# Substitutions in a minibinder designed against a Paenibacillus DUF1292 protein

The target is a DUF1292 domain-containing protein from Paenibacillus, possibly a single domain of it. The site spans several strands and their neighbouring loops, where many acidic side chains lie among arginines and aromatic rings.

Target sequence: MIAYGGTELKELRFERMEARIEPRDEQWIDVEVRFRLADGSVPPEGFEELSALLICTHDGEIFDIVPQDEGRDCEFRFTESEKQQLRSFYEREVRHRIG

Starting 94-residue binder: SSEEVRQILERIRGDVSAEPLPDGSARVTQRSGGRTRESNVFLSEAILAVLSGDPDWEEILRSKSEEERRHVLMRALRYLPLDAQRELLRVIKQ

In silico complex, binder last:
């Protein structure tokens, strides 16, 4: 994960990912992904419960992938490696459940 | 463009407000069709500034990289009215 305005990089490895699908409106579906951190990876200091929000359209395309703390917005972004782990999980386990 | 973003946000100021709370969260109020929805959420300083209409919101975003500005706007847009969401998405993705 990368803090906004920062250059510090802390690569995370996700395991045991689980998704909850929540349609929000005519345009957006929220996919909340919860997980455990693998390989001794730890979230940035001050996080209580890291999760990922995948902002999707109703055709199953991922529009954005963002980190959350206790289901809340935060000033961090995922690395491309972290996003790819989440995309791979989504395509494998979640996308067929949308629409 | 930053002018398009400003115009979109100025139009929705009567429809969305946000205020910080003592516990560090923010109360976001969304008004649509005579209905009011309130939620307590933890927002970054930049997202809060955009949603609250902080006089310094443009300067706060200007201090960020273009990627960070896009992320901030993307996170803020989910609280906007649907038509404003569509307009803002078009501007961000240009």
């Amino acid at each position: 994960m990368i803090a906004y305005g920062g250059t510090e990089l802390k690569e995370l490895r996700f395991e045991r990912m689980e998704a909850r699908i929540e349609p929000r409106d005519e345009q957006w579906i929220d996919v909340e992904v919860r997980f455990r951190l693998a390989d001794g990876s730890v979230p940035p200091e001050g996080f209580e419960e890291l999760s990922a929000l995948l902002i999707c359209t109703h055709d199953g395309e991922i529009f954005d992938i963002v980190p959350q703390d206790e289901g809340r917005d935060c000033e961090f972004r995922f690395t491309e490696s972290e996003k790819q782990q989440l995309r791979s999980f989504y395509e494998r386990e979640v996308r067929h459940r949308i629409g | 463009s930053s002018e398009e973003v400003r115009q979109i946000l100025e139009r929705i100021r009567g429809d969305v407000s946000a205020e910080p709370l003592p516990d560090g969260s923010a109360r976001v109020t969304q008004r649509s069709g005579g209905r009011t929805r309130e939620s307590n959420v933890f927002l970054s300083e930049a997202i809060l500034a955009v949603l609250s209409g902080d006089p310094d919101w443009e300067e706060i975003l200007r201090s960020k990289s273009e990627e960070e500005r896009r992320h901030v706007l993307m996170r803020a847009l989910r609280y906007l009215p649907l038509d404003a969401q569509r307009e803002l998405l078009r501007v961000i993705k240009q």

The binder initially makes most of its contacts through helices 4 and 5. On helix 4, E68 and H71 meet target Y4, M74 rests against target F63, and E67 and R78 form salt bridges with target R77 and D30, respectively. Helix 5 reaches target Q27, W28 and F63.

All structures and all effects of substitutions described here are computational predictions, not measurements. Each mutant is built from and compared with the reference, the best design up to that point.

## 1. Binder positions 42 and 79

With F to I at position 42 and Y to W at position 79, predicted binding is unchanged. Isoleucine preserves the binder loop's packing against target R72, while tryptophan gives up a hydrogen bond from helix 4 to target D73. That bond appears dispensable here.

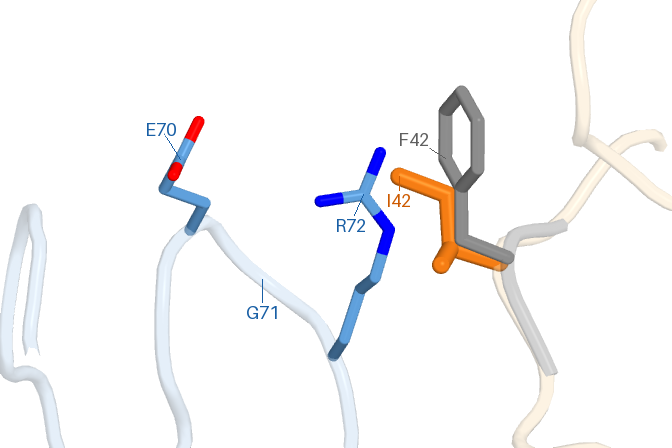
F to I at position 42 near target E70, G71 and R72, with the old binder overlaid on the new pose (old side chain gray, new orange, target residues blue). Dashes in these pictures mark polar contacts in a single prediction; the text goes by what most predictions agree on, which may be fewer bonds.

## 2. Binder positions 44 and 71

Substituting S to R at position 44 and H to V at position 71 leaves predicted binding unchanged. The loop arginine gains a salt bridge with target E75. Valine still touches target Y4 but loses histidine's hydrogen bond to it, so the effects may offset each other or both be small.

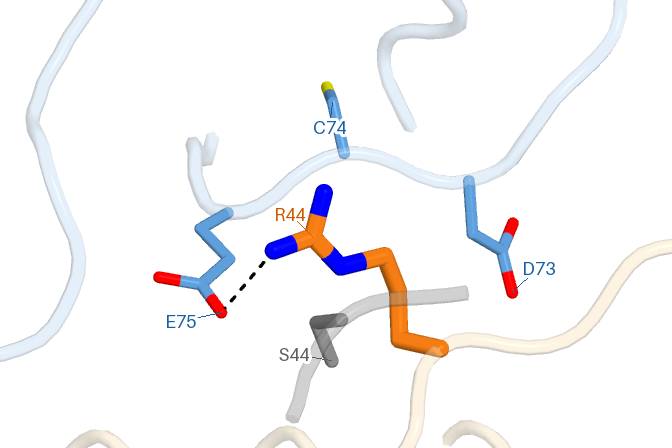
S to R at position 44, beside target D73, C74 and E75.

## 3. Binder positions 43 and 75

This mutant carries L to N at position 43 and R to L at position 75, and predicted binding is unchanged. Either loop residue at position 43 only grazes target D73. On helix 4, leucine trades arginine's packing against target D73 for marginal contact, suggesting that binder R75 contributes little in this pose.

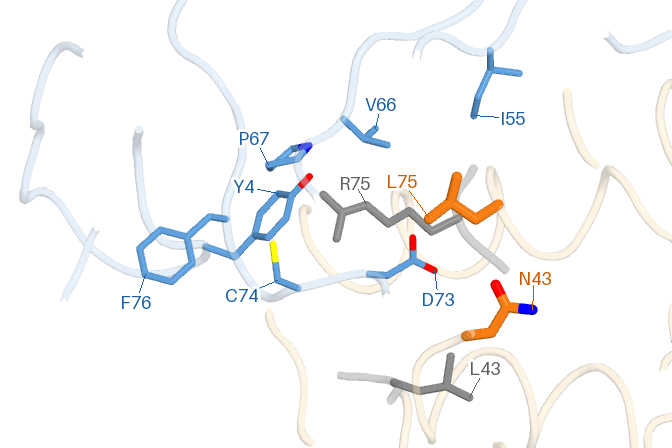
R to L at position 75 and L to N at position 43, with target I55, V66 and D73.

## 4. Binder positions 47 and 68

Together, I to Y at position 47 and E to I at position 68 reduce predicted binding. In the reference, binder I47 on helix 2 brushes target D73, and binder E68 lies against target Y4. The mutant cannot be placed reliably, so crowding by tyrosine and loss of a polar group at position 68 are only possible causes.

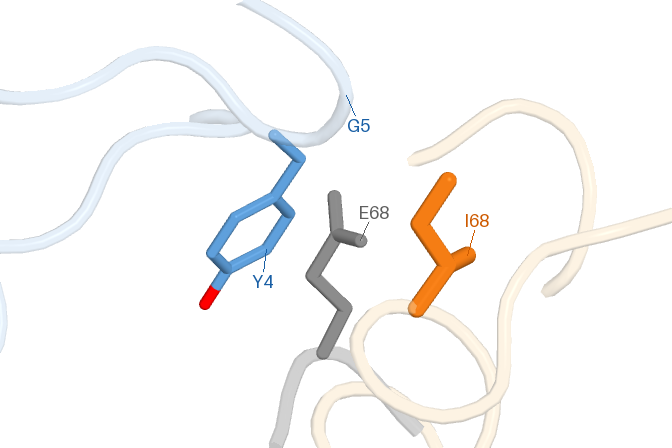
E to I at position 68, near target Y4 and G5.

## 5. Binder positions 43 and 78

After L to Q at position 43 and R to K at position 78, predicted binding is reduced. Binder L43 hardly contacts the target, whereas binder R78 pairs with target D30. Lysine keeps the charge but lacks arginine's broad hydrogen-bonding group. This may explain the loss, although the pose is uncertain and neither substitution is isolated.

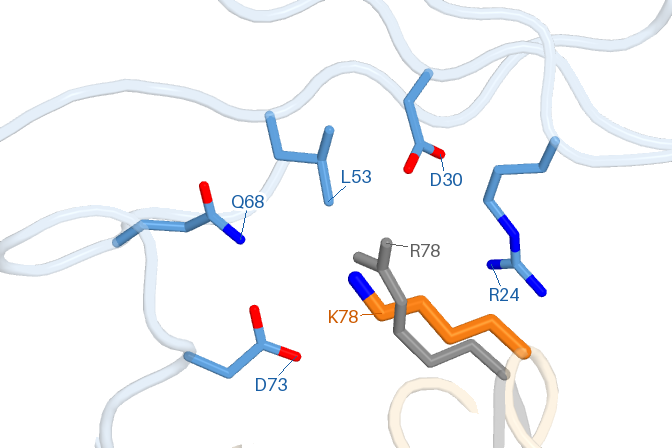
R to K at position 78, among target R24, D30 and L53.

## 6. Binder positions 68 and 71

Combining E to H at position 68 with H to I at position 71 leaves predicted binding unchanged. Both helix 4 positions still lie against target Y4, and the new histidine also reaches target E75. As in mutant 2, the hydrogen bond from binder H71 disappears without evident cost.

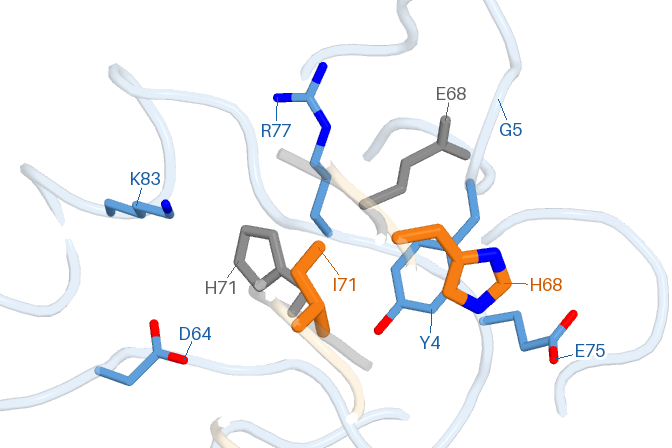
H to I at position 71 and E to H at position 68, around target Y4, E75 and R77.

## 7. Binder positions 45 and 85

The substitutions E to N at position 45 and Q to K at position 85 reduce predicted binding. In the reference, binder E45 on helix 2 skims target E75, and binder Q85 on helix 5 hydrogen-bonds to target W28. Lysine cannot accept a hydrogen bond as glutamine can, but there is no dependable pose to confirm that this matters.

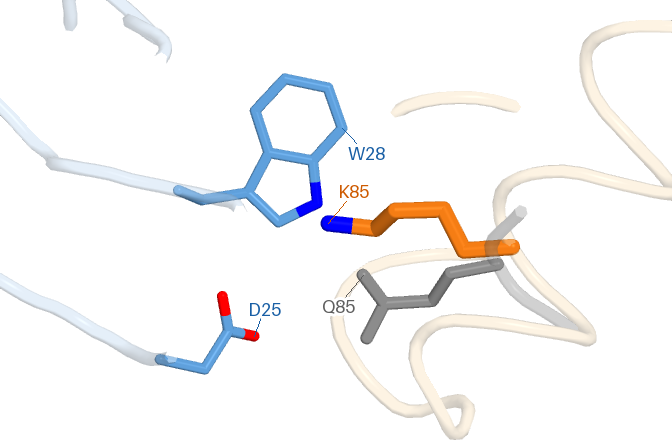
Q to K at position 85 near target D25 and W28, with the mutant overlaid on the earlier pose.

## 8. Binder positions 44 and 71

For S to K at position 44 with H to I at position 71, predicted binding is unchanged. Lysine extends the loop's contact from target E75 to D73 and C74. Isoleucine touches target Y4 and R77, while binder R75 takes over hydrogen bonding to that tyrosine. The additional contacts bring no net benefit.

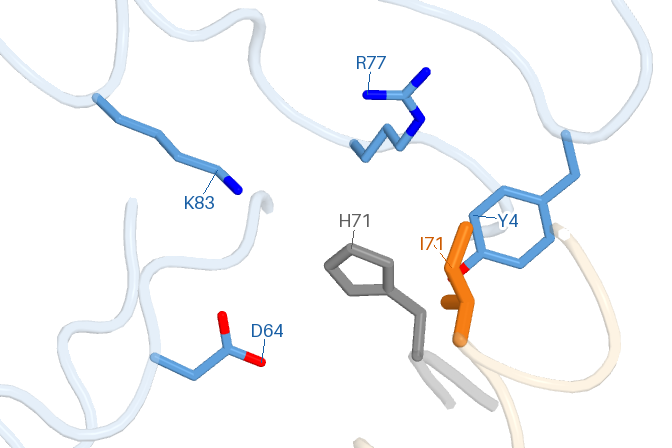
H to I at position 71, with target Y4, D64 and R77.

## 9. Binder positions 82 and 93

Introducing L to M at position 82 and K to Y at position 93 leaves predicted binding unchanged. Methionine touches target Q27 just as leucine does, while tyrosine loses lysine's contact with target F63. The far end of helix 5 seems to contribute little.

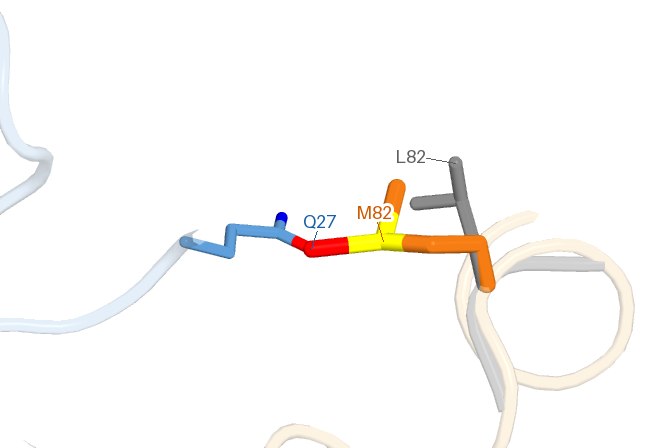
L to M at position 82 beside target Q27, with the old binder overlaid on the new pose.

## 10. Binder position 71

The single substitution H to D at position 71 greatly improves predicted binding. Aspartate retains the packing and hydrogen bond from helix 4 to target Y4 and also contacts target R77. Isoleucine reaches that arginine in mutant 8 without benefit, so the negative charge plausibly matters, despite nearby target D64.

Elsewhere, binder S44 gains a hydrogen bond to target D73, and binder L77 replaces L89 against target F63, suggesting a wider adjustment. This mutant becomes the reference.

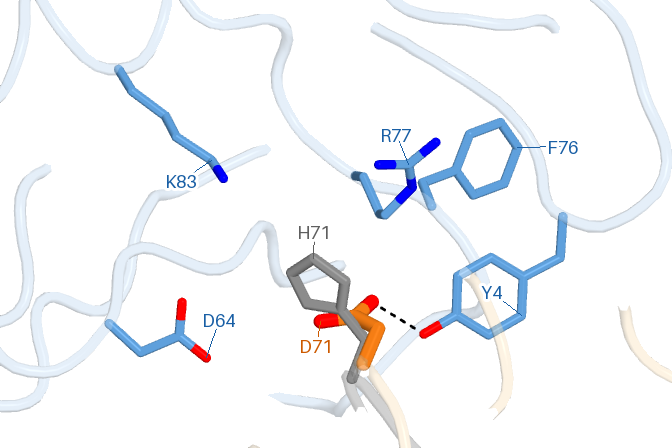
H to D at position 71, among target Y4, D64 and R77.

## 11. Binder position 78

With R to H at position 78 alone, predicted binding is greatly reduced. The reference arginine forms a salt bridge with target D30, lies against target W28 and I55, and makes a backbone hydrogen bond to that tryptophan. The mutant has no reliable pose, but histidine, shorter and mostly neutral, probably cannot supply the same reach and charge.

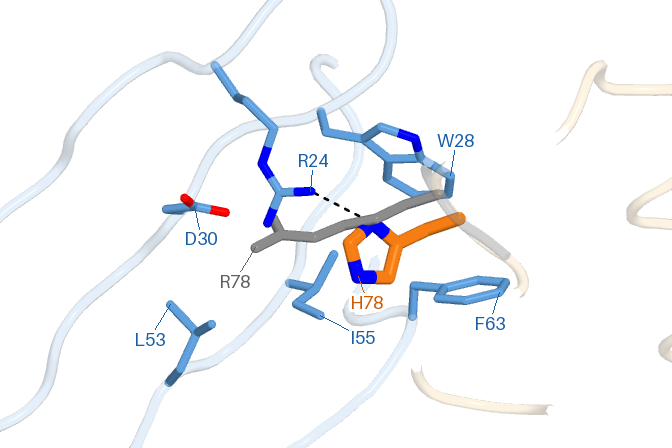
R to H at position 78, near target W28, D30 and I55.

## 12. Binder positions 71 and 82

Pairing D to W at position 71 with L to N at position 82 sharply reduces predicted binding. Tryptophan still touches target Y4 but loses the hydrogen bond to it and the contact with target R77. Hydrogen bonds from binder S44, E68 and R75 also disappear. Position 82 stays marginal, making the aspartate's replacement the likelier cause.

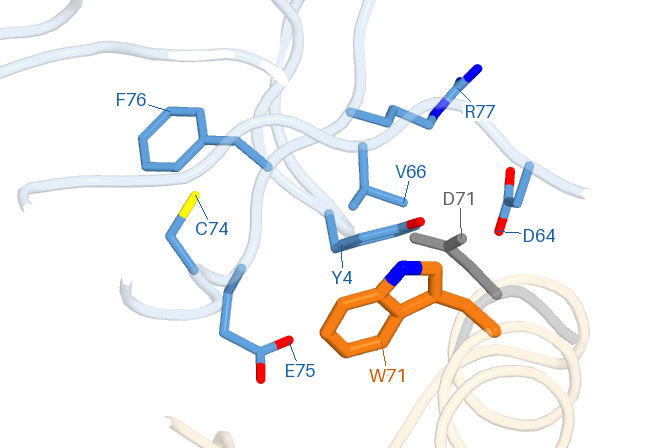
D to W at position 71, with target Y4, D64 and R77.

## 13. Binder positions 72 and 78

When V to E at position 72 accompanies R to K at position 78, predicted binding is greatly reduced. One substitution puts a charge where valine packs against target Y4, and the other alters the partner of target D30. Either could be costly, and the pose is unresolved, but both mutants with lysine at position 78 fare poorly.

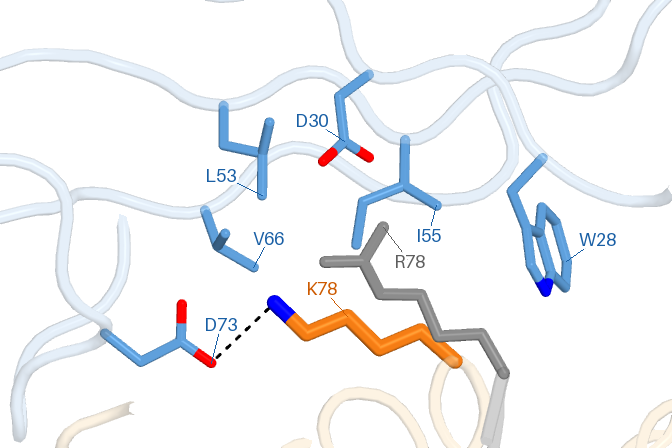
R to K at position 78, beside target W28, D30 and I55.

## 14. Binder positions 26 and 47

With A to V at position 26 and I to P at position 47, predicted binding is greatly improved. Their own contacts do not explain this: position 26 makes no stable contact and position 47 only grazes target D73, before and after. Valine may suit strand 2, and proline may constrain the start of helix 2.

Elsewhere, binder R37 moves from target D25 to Q27, and binder K64 from target E75 to Y4. Both substitutions are carried forward.

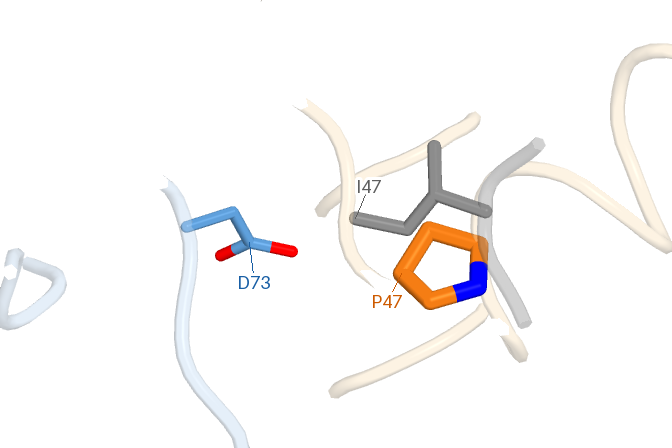
I to P at position 47, near target D73.

## 15. Binder positions 30 and 39

Substituting Q to R at position 30 and S to R at position 39 improves predicted binding. Neither original strand residue has a lasting target contact. Binder R39 now forms a salt bridge with target D30 and lies against target R24 despite their like charges, while binder R30 just brushes target Q27. The salt bridge is a plausible cause, though not tested alone. Both arginines join the reference.

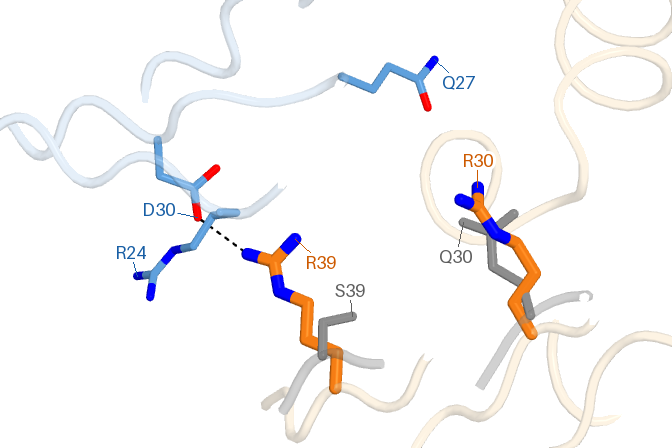
S to R at position 39 and Q to R at position 30, with target R24, Q27 and D30.

## 16. Binder positions 2 and 45

The combination of S to L at position 2 and E to P at position 45 leaves predicted binding unchanged. Position 2, on helix 1, stays outside the interface. Proline rests against target E75 and removes a negative charge beside it, so that apparent repulsion may cost little.

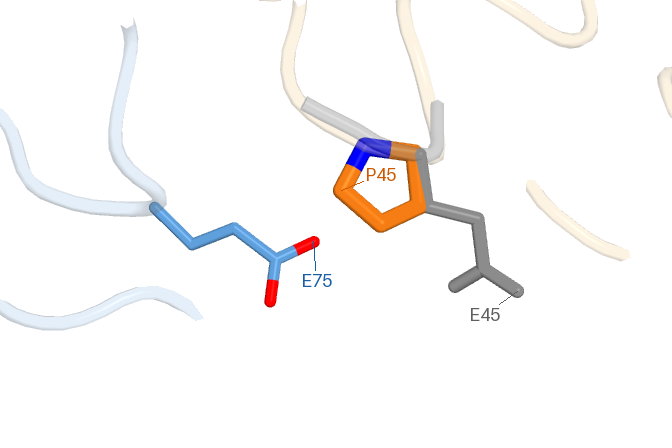
E to P at position 45, beside target E75.

## 17. Binder positions 37 and 64

After R to Y at position 37 and K to L at position 64, predicted binding is greatly reduced. Binder strand 3 loses its salt bridge with target E26, and the loop leucine only skims target Y4, where lysine packs. Backbone hydrogen bonds to target D73 and W28 are also lost. Either original residue may help hold the pose.

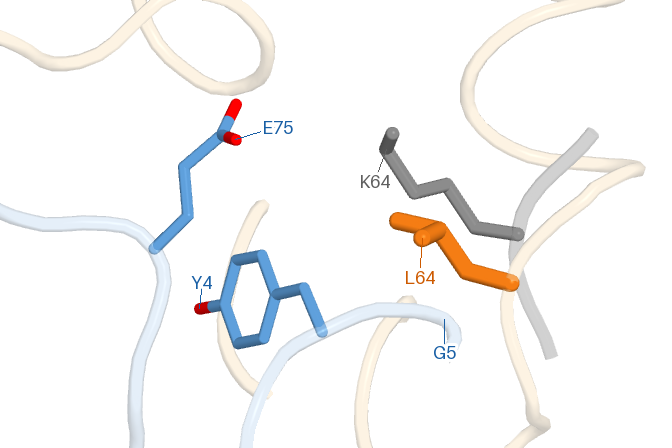
K to L at position 64, near target Y4, G5 and E75.

## 18. Binder positions 45 and 77

For E to P at position 45 with L to V at position 77, predicted binding is unchanged. Proline again replaces a like-charge approach to target E75 with packing. Valine preserves the helix 4 contact with target F63, suggesting that a smaller hydrophobic side chain suffices.

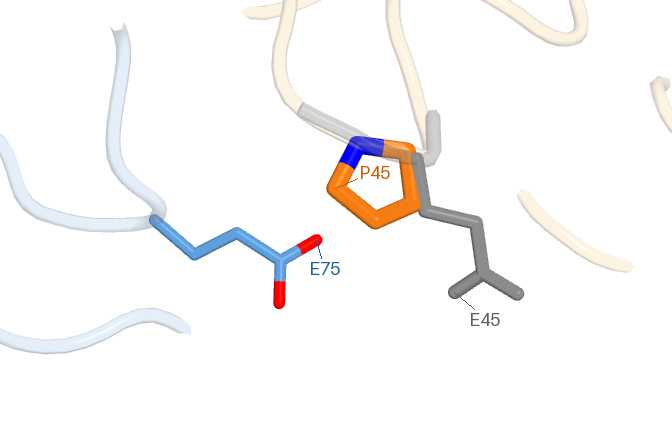
E to P at position 45, shown with target E75.

## 19. Binder position 75

On its own, R to F at position 75 greatly reduces predicted binding. The reference arginine touches target V66, forms a salt bridge with target D73 and hydrogen-bonds to the backbone of target C74 and F76. Phenylalanine merely rests against target D73. The pose shifts, and binder R39 loses its salt bridge.

Leucine is tolerated in mutant 3, probably because arginine makes none of these polar interactions in the starting design.

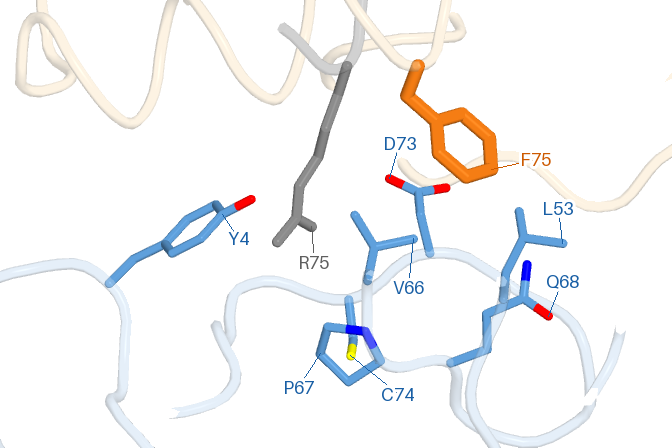
R to F at position 75, among target V66, D73 and C74.

## The resulting design

Mutant 15 is the best overall, with predicted binding greatly improved over the start. It carries A to V at position 26, Q to R at position 30, S to R at position 39, I to P at position 47 and H to D at position 71.

Final binder sequence: SSEEVRQILERIRGDVSAEPLPDGSVRVTRRSGGRTRERNVFLSEAPLAVLSGDPDWEEILRSKSEEERRDVLMRALRYLPLDAQRELLRVIKQ

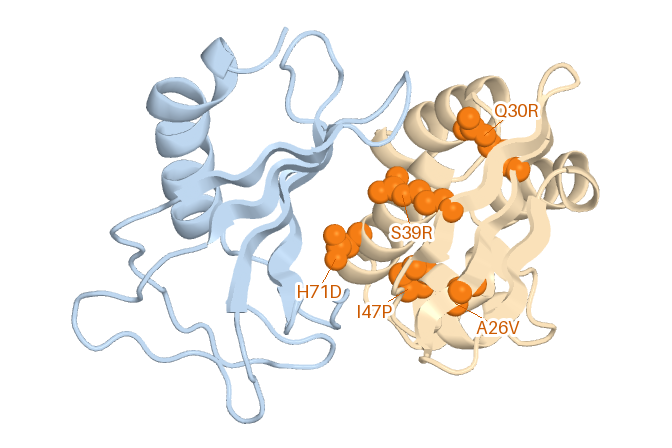
The final complex, with the target pale blue, the binder pale orange and side chains that differ from the start as orange spheres.

## What the predictions favor

Binder helix 4 carries much of the modelled interface. Single substitutions favor aspartate at position 71, beside target Y4 and R77, and arginines at positions 75 and 78, facing target D73 and D30. Hydrophobic packing accompanies these polar contacts, with binder V72 against target Y4 and binder M74 and L77 against target F63.

Paired substitutions give less specific support for binder R37 and R39 opposite target E26 and D30, and for binder K64 against target Y4. The predictions also favor binder V26 with P47, although they make almost no contact. Binder positions 42, 44, 45, 77, 79 and 93 tolerate the replacements tried, but tolerance in one pose may not carry over to another.

The changes to avoid are aromatic replacements for binder D71 or R75, a shorter side chain at position 78, probably even lysine, and the joint removal of the positive charges at positions 37 and 64. Overall, the predictions favor charged side chains whose length and hydrogen-bonding groups fit their target partners over added hydrophobic bulk.